Engineer: The target is the putative cysteine protease YraA: MKKRIAILATNGFEESELKSPKEYLENEGWTADIVSLKAGTIKAWSDGNWSNEYKVDVVLNEAKSENYDALMLPGGVINPDQLRREEQAVNFVRDFFQSKKPVAAICHGPQILVDADVLKGRRVTSFSSIKNDLKNAGAFWEDSEVVVDNGLVTSRNPDDLPAFNKKMVEEIREGKHDSQSV

The starting design is a 63-residue minibinder: NEREREEADLRWDLTERKKQKAALEEYKAANPGGSPEVDRDIELMEEQIALVKEDIRKLEAQQ

A model of the two together, with the target as the first chain:
């Protein structure tokens, strides 16, 4: 079944954490759109420097969460900080949880989930610098290469990408899953 | 241990934010016509640097 995934990112995203999952999703025969705040391009961060530019496929104010089967949130330092300040970005993220759709987030990417207020009782991991933010938002944080909690897939850093990508695809294939069968 | 990893990750975040701020400041210096967007990004980095420093301070106080 063909899937359409939203990758929500802006400038300063960690390049490997967008590029690797996007390629992995596309290798499944699925569509992975870069959704961002503005039309044009977003600029990656890699190895302590600005890196390549990536075309924005859909501007957030024109994006409809109902058109997507899943959400993926790459990390980077400035990227999640910028996204979490935008009410429209936070609402877009929250919609995926309200619709019980898979969400995959890596590194600092889970930071916006605090603002979406979707972490109470959830099992997660992340880059450990944001651990206390996630715990204060009600999550159970684990130091693991990947944590899967009922459609929510999280990982810590680029070294975890193989496990992250595998579990992300598995959850997306399942679709709206165990929480829907209650 | 987990605390040592958290402190190292916080210090990594601080270093990366300082690098990104410096890159934005270099761009601004090379383009004196200005950009409100670049100015806002620099301010965001300054705010986040201060927050990370405070998180490091809190972690050190737990020793």
């Amino acid at each position: 079944m063909k899937k359409r995934i939203a990758i929500l990112a802006t400038n300063g995203f960690e390049e490997s954490e967008l590029k690797s999952p996007k390629e992995y999703l596309e290798n499944e025969g699925w569509t992975a759109d870069i959704v961002s705040l503005k039309a044009g391009t977003i600029k990656a961060w890699s190895d302590g420097n600005w890196s390549n530019e990536y075309k924005v496929d859909v501007v957030l104010n024109e994006a409809k969460s109902e058109n997507y089967d899943a959400l993926m949130l790459p990390g980077g330092v400035i990227n999640p900080d910028q996204l979490r300040r935008e009410e429209q970005a936070v609402n877009f993220v929250r919609d995926f949880f309200q619709s019980k759709k898979p969400v995959a987030a890596i590194c600092h990417g889970p930071q916006i989930l605090v603002d979406a207020d979707v972490l109470k009782g959830r099992r997660v991991t992340s880059f450990s610098s944001i651990k206390n933010d996630l715990k204060n938002a009600g999550a159970f944080w684990e130091d693991s290469e990947v944590v899967v909690d009922n459609g929510l897939v999280t990982s810590r850093n680029p070294d975890d990408l193989p496990a992250f990508n595998k579990k992300m695809v598995e959850e997306i294939r399942e679709g709206k899953h165990d929480s829907q069968s209650v | 241990n987990e605390r040592e990893r958290e402190e190292a990750d916080l210090r990594w975040d601080l270093t990366e934010r300082k690098k990104q701020k410096a890159a934005l400041e270099e761009y601004k210096a090379a383009n004196p016509g200005g950009s409100p967007e670049v100015d806002r990004d620099i301010e965001l980095m300054e705010e986040q640097i201060a927050l990370v420093k405070e998180d490091i301070r809190k972690l050190e106080a737990q020793q």

Where does it sit?

Analyst: The binder's first helix runs from target Lys131, past Phe127, Ser129 and His108, to Val77, Ile78, Trp45 and Trp50. Its second helix meets target Lys38, Ile78, Asp81, Gln82 and Arg85. All structures and binding effects here are computed, not measured.

Engineer: What does D41M do?

Analyst: Binder Asp41, in the second helix, hydrogen-bonds to target Gln82. The mutant comes out behind the starting design in the prediction. It has no reliable pose, but methionine is probably a poor replacement for that polar link.

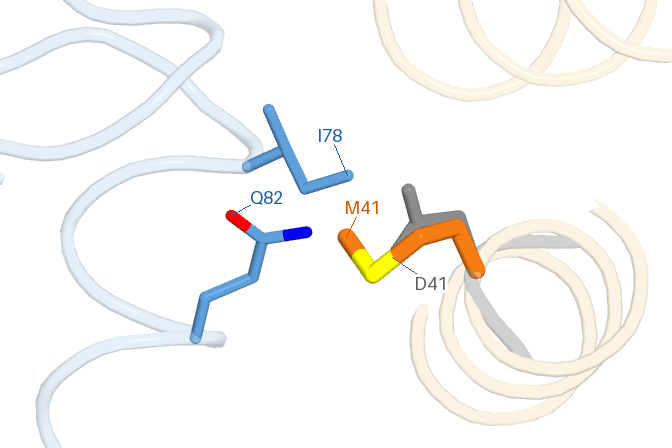
D41M overlaid on the earlier pose, with the old side chain gray, the new one orange, and target Ile78 and Gln82 blue. Each close-up shows one of several predicted models, with close polar atoms joined by dashes; some don't hold up in repeat predictions, and the text doesn't count them.

Engineer: What about E16F with R17Y?

Analyst: In the binder's first helix, Glu16 hydrogen-bonds to target Trp45, while Arg17 touches target Val77 and forms a salt bridge with Asp81. The pair is predicted to diminish binding. Its placement is uncertain; the rings may sacrifice those polar contacts, though neither mutation can be blamed alone.

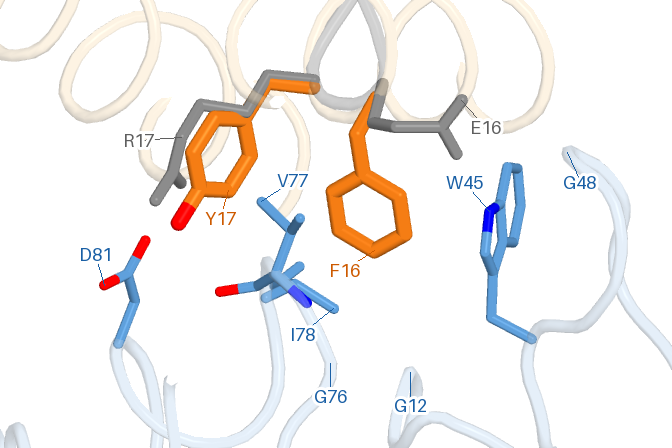
E16F and R17Y overlaid on the earlier pose, near target Trp45, Val77, Ile78 and Asp81.

Engineer: And E37S?

Analyst: Binder Glu37, in the second helix, makes a salt bridge with target Lys38. This mutant scores below the starting design. No dependable pose emerges, but short, neutral serine presumably gives up the charge pairing.

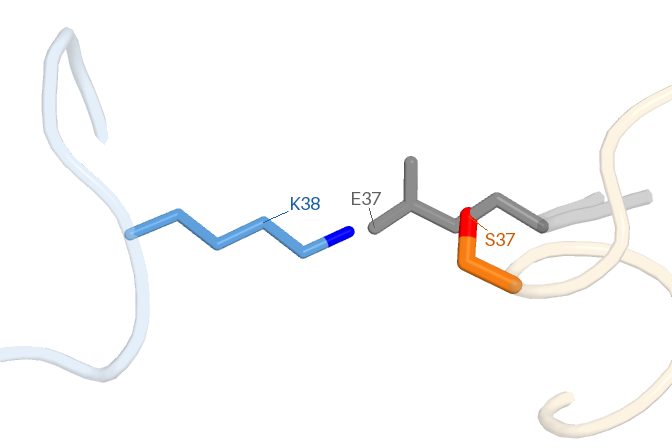
E37S beside target Lys38.

Engineer: How does Y27D fare?

Analyst: Binder Tyr27, in the first helix, has no consistent target contact. The mutation is predicted to be advantageous and enters the running best. Aspartate just grazes target Trp50, and binder Glu16 gains contact with target Val77. These small changes do not clearly explain the gain.

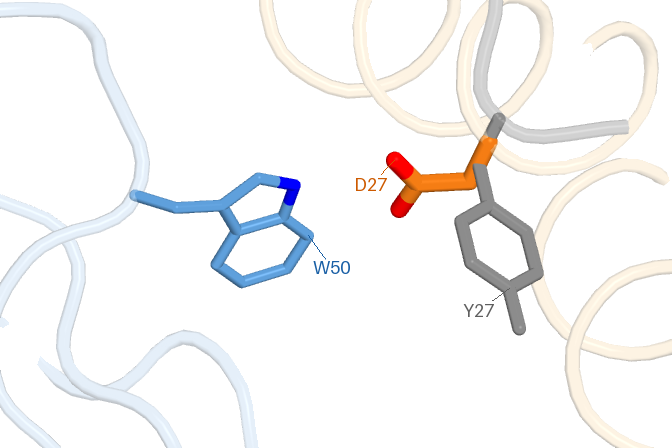
Y27D beside target Trp50.

Engineer: What happens with Q20L?

Analyst: Binder Gln20, in the first helix, lies against target Trp45, Val77 and Ile78. The mutation is predicted to boost binding greatly and is carried forward. Leucine keeps those contacts and adds target Trp50, while binder Arg17 gains a hydrogen bond to the target's Val77 backbone. This greasy patch probably prefers a hydrocarbon to an amide that must shed water to fit.

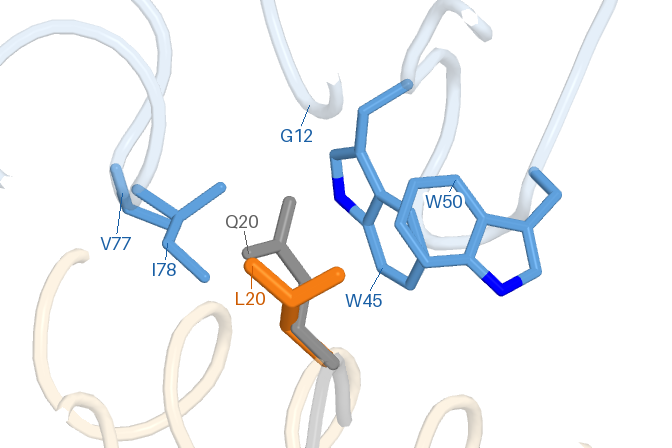
Q20L among target Trp45, Trp50, Val77 and Ile78.

Engineer: And D9L together with L44Q?

Analyst: Binder Asp9, in the first helix, touches target Phe127 and hydrogen-bonds to Ser128. Binder Leu44, in the second, rests against target Asp81, Gln82 and Arg85. The mutant scores far below the running best and cannot be placed reliably. Leucine's side chain cannot hydrogen-bond, and glutamine offers less nonpolar surface, so either change could be responsible.

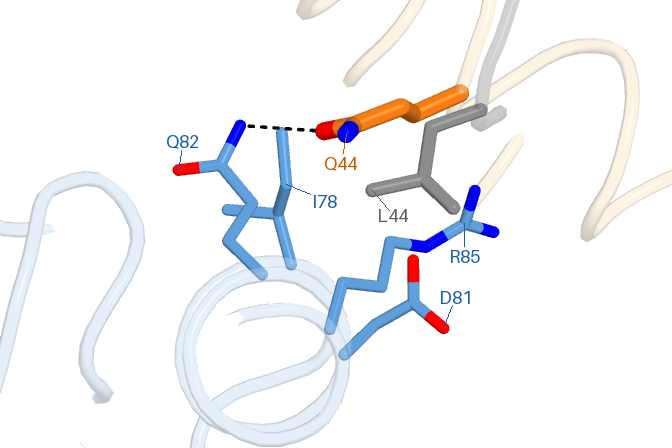
L44Q near target Ile78, Asp81, Gln82 and Arg85.

Engineer: What does L20Y do?

Analyst: Binder Leu20 contacts target Trp45, Trp50, Val77 and Ile78. Tyrosine comes out behind in the prediction. It keeps all but Val77; binder Lys19 gains target Gly48, and binder Asp41 loses target Ile78. The large, hydroxyl-bearing ring may fit the patch less well and shift its neighbors.

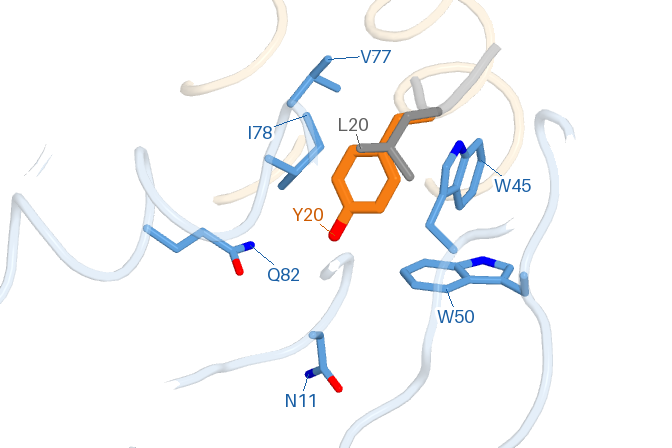
L20Y among target Trp45, Trp50, Val77 and Ile78.

Engineer: Suppose D9H accompanies L44Q.

Analyst: Binder Asp9 again starts on target Phe127 and Ser128, and binder Leu44 on target Asp81, Gln82 and Arg85. This pair is predicted to be highly damaging. Yet histidine keeps aspartate's contacts, and glutamine, though losing target Gln82, hydrogen-bonds to Arg85 and the Asp81 backbone. The contacts hardly explain the drop. Both L44Q mutants also remove the charge at binder position 9, so the causes stay entangled.

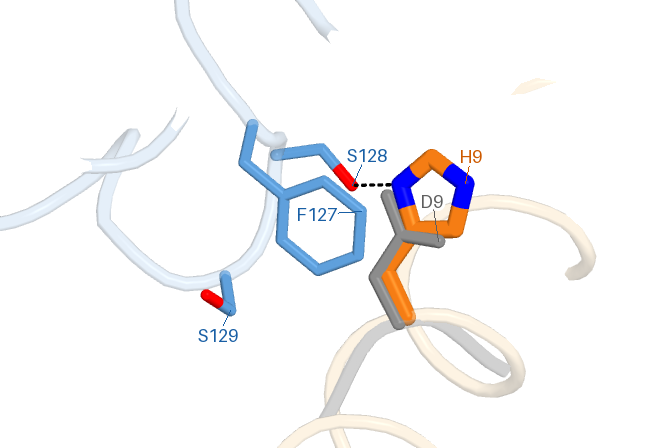
D9H beside target Phe127, Ser128 and Ser129.

Engineer: How about R17Q with M45V?

Analyst: Binder Arg17 touches target Val77, hydrogen-bonds to its backbone and pairs with Asp81. Binder Met45, in the second helix, touches target Ile78. The mutant comes out far behind in the prediction. Glutamine still touches Val77 and valine still touches Ile78, but the salt bridge and hydrogen bond vanish. That loss is a plausible cause, although valine, smaller and less suited to helices, may contribute.

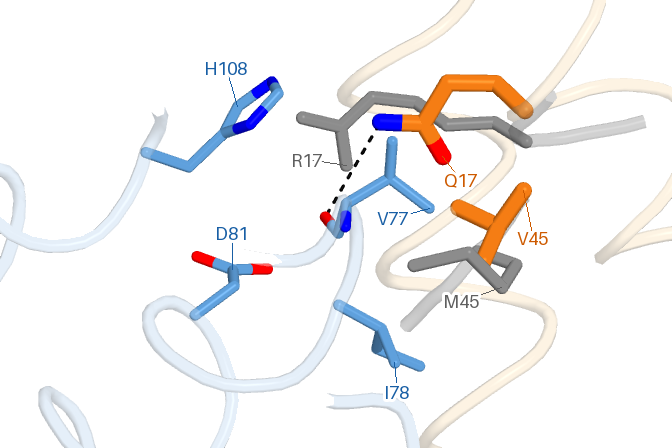
R17Q and M45V near target Val77, Ile78, Asp81 and His108.

Engineer: And L20Y combined with Q48Y?

Analyst: Binder Leu20 occupies the tryptophan patch, and binder Gln48, in the second helix, touches target Asp81. The combination scores below the running best. Binder Tyr20 loses target Val77 and hydrogen-bonds to Gln82, while binder Tyr48 stays on Asp81. The first helix gains contacts elsewhere, but binder Arg17 loses its bond to the target backbone, and binder Asp41 loses target Ile78 and Gln82. L20Y falls behind alone too, so the effect of Q48Y is unclear.

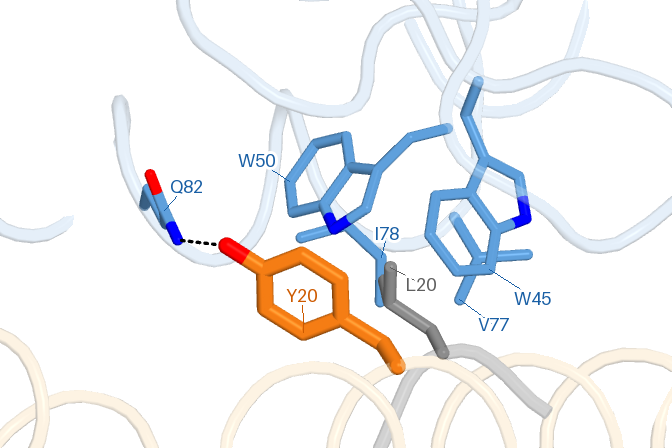
L20Y with target Trp45, Trp50, Val77, Ile78 and Gln82.

Engineer: What about N1S with Q48L?

Analyst: Binder Asn1, at the chain's tip, has no lasting target contact, and binder Gln48 touches target Asp81. The mutant comes out ahead in the prediction and becomes the running best. Serine likewise finds no partner, leucine stays against Asp81, and binder Trp12 gains target Val77. Leucine may improve packing or helix stability, but neither mutation is tested alone.

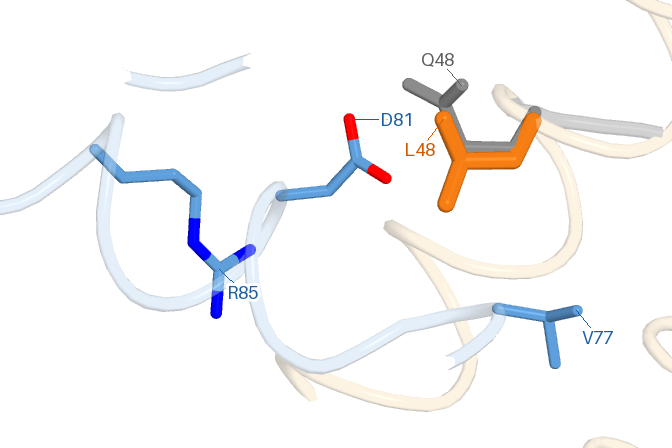
Q48L near target Val77, Asp81 and Arg85.

Engineer: How do L20M and D41N fare together?

Analyst: Binder Leu20 now touches target Trp45, Trp50 and Ile78; binder Asp41 touches target Ile78 and hydrogen-bonds to Gln82. The pair scores about level with the running best and is not kept. Methionine adds target Val77, and asparagine preserves the hydrogen bond. Binder Glu37 gains a hydrogen bond to target Asn11, while binder Arg40 loses a salt bridge with target Glu86. Both replacements seem to preserve the chemistry that matters.

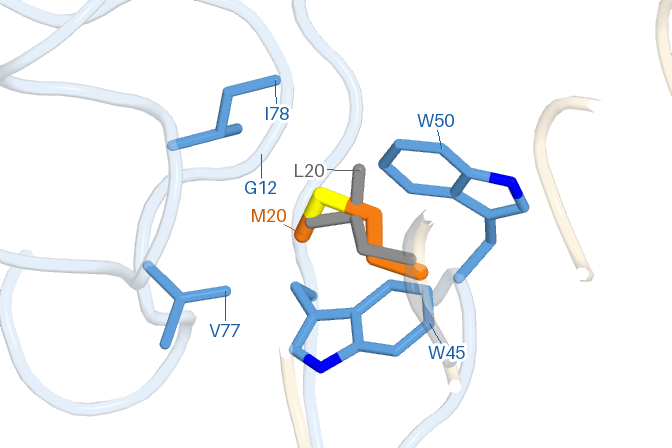
L20M among target Trp45, Trp50, Val77 and Ile78.

Engineer: And A23R?

Analyst: Binder Ala23, in the first helix, sits against target Trp45 and Trp50. Arginine is predicted to be tolerated, without gain, so alanine stays. Arginine retains both contacts and hydrogen-bonds to target Asn49, a benefit perhaps offset by restraining a long, flexible side chain.

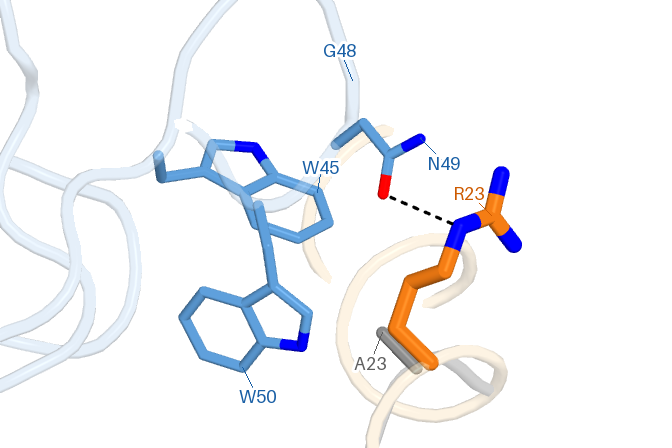
A23R near target Trp45, Gly48, Asn49 and Trp50.

Engineer: What does D41N do alone?

Analyst: Binder Asp41 has its target Ile78 contact and Gln82 hydrogen bond. Predicted binding is essentially unchanged, and the running best stands. Asparagine keeps both and also leans on Gln82, with the same gain at binder Glu37 and loss at Arg40. Set beside D41M, this suggests hydrogen bonding matters here more than charge.

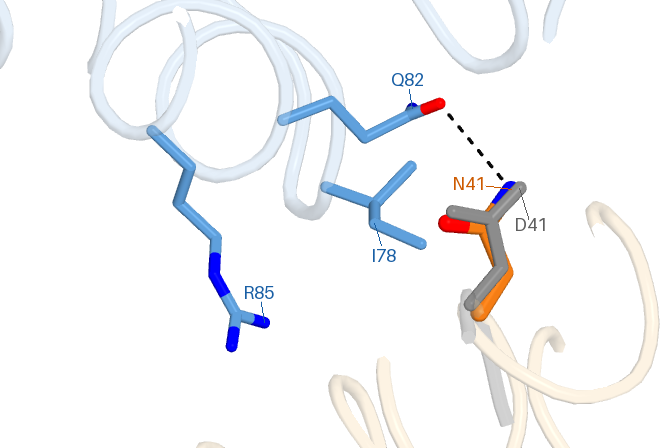
D41N beside target Ile78, Gln82 and Arg85.

Engineer: And L20M alone?

Analyst: Binder Leu20 lies on target Trp45, Trp50 and Ile78. Methionine comes out about even in the prediction, so leucine remains. The new side chain adds target Val77, while binder Arg40 loses its salt bridge. Either nonpolar, nonaromatic side chain seems to suit the patch.

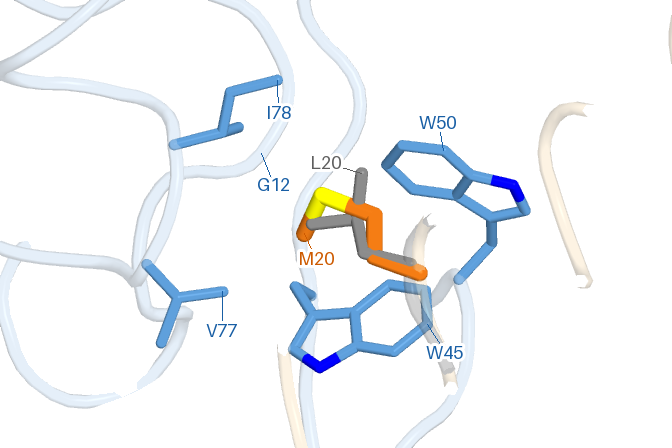
L20M with target Gly12, Trp45, Trp50, Val77 and Ile78.

Engineer: What happens with E25L?

Analyst: Binder Glu25, in the first helix, makes no persistent target contact. The mutation is predicted to be neutral and is not adopted. Binder Glu2 gains contact with target Trp141, but leucine itself finds no partner, which probably explains the indifference.

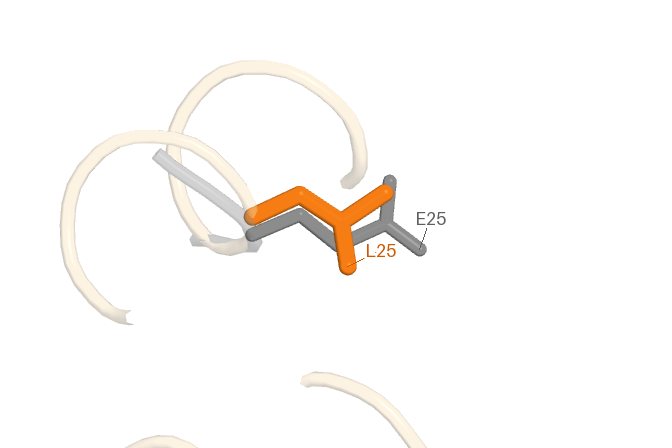
E25L, with no target residue close enough to be drawn.

Engineer: How about D13A?

Analyst: Binder Asp13, in the first helix, hydrogen-bonds to target His108 and Ser129 and lies against His108 and Phe127. The mutation is predicted to diminish binding sharply and is dropped. The resulting pose is too uncertain to read, but alanine cannot make those bonds, which suggests aspartate is a polar anchor.

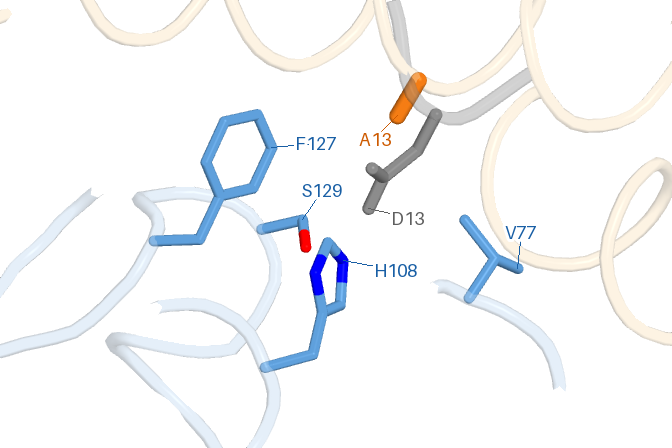
D13A near target Val77, His108, Phe127 and Ser129.

Engineer: Which design is best overall?

Analyst: The one carrying N1S, Q20L, Y27D and Q48L. It scores far above the starting design, and its interface is predicted with confidence.

Its sequence is: SEREREEADLRWDLTERKKLKAALEEDKAANPGGSPEVDRDIELMEELIALVKEDIRKLEAQQ

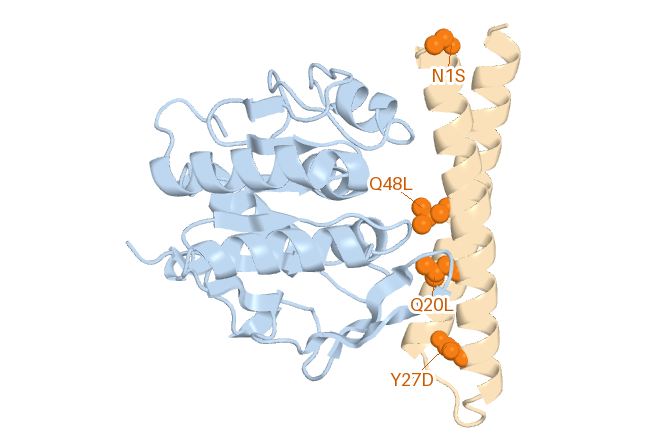
The final complex, with the target pale blue, the binder pale orange, and side chains that differ from the start as orange spheres.

Engineer: So what does this target want from a binder?

Analyst: The predictions favor leucine or methionine at binder position 20, against target Trp45, Trp50 and Ile78, over glutamine or tyrosine. They also favor matched polar groups: binder Asp13 for target His108 and Ser129, binder Glu37 for target Lys38, and aspartate or asparagine at binder position 41 for target Gln82. Binder Asp27 is preferred to tyrosine, for unclear reasons.

Support for binder Asp9 by target Ser128, and for binder Arg17, Leu44, Met45 and Leu48 around target Ile78 and Asp81, comes only from paired mutations and is less certain. The predictions argue against stripping the matched polar side chains or making them greasy, and show no reward for arginine at binder position 23 or leucine at 25.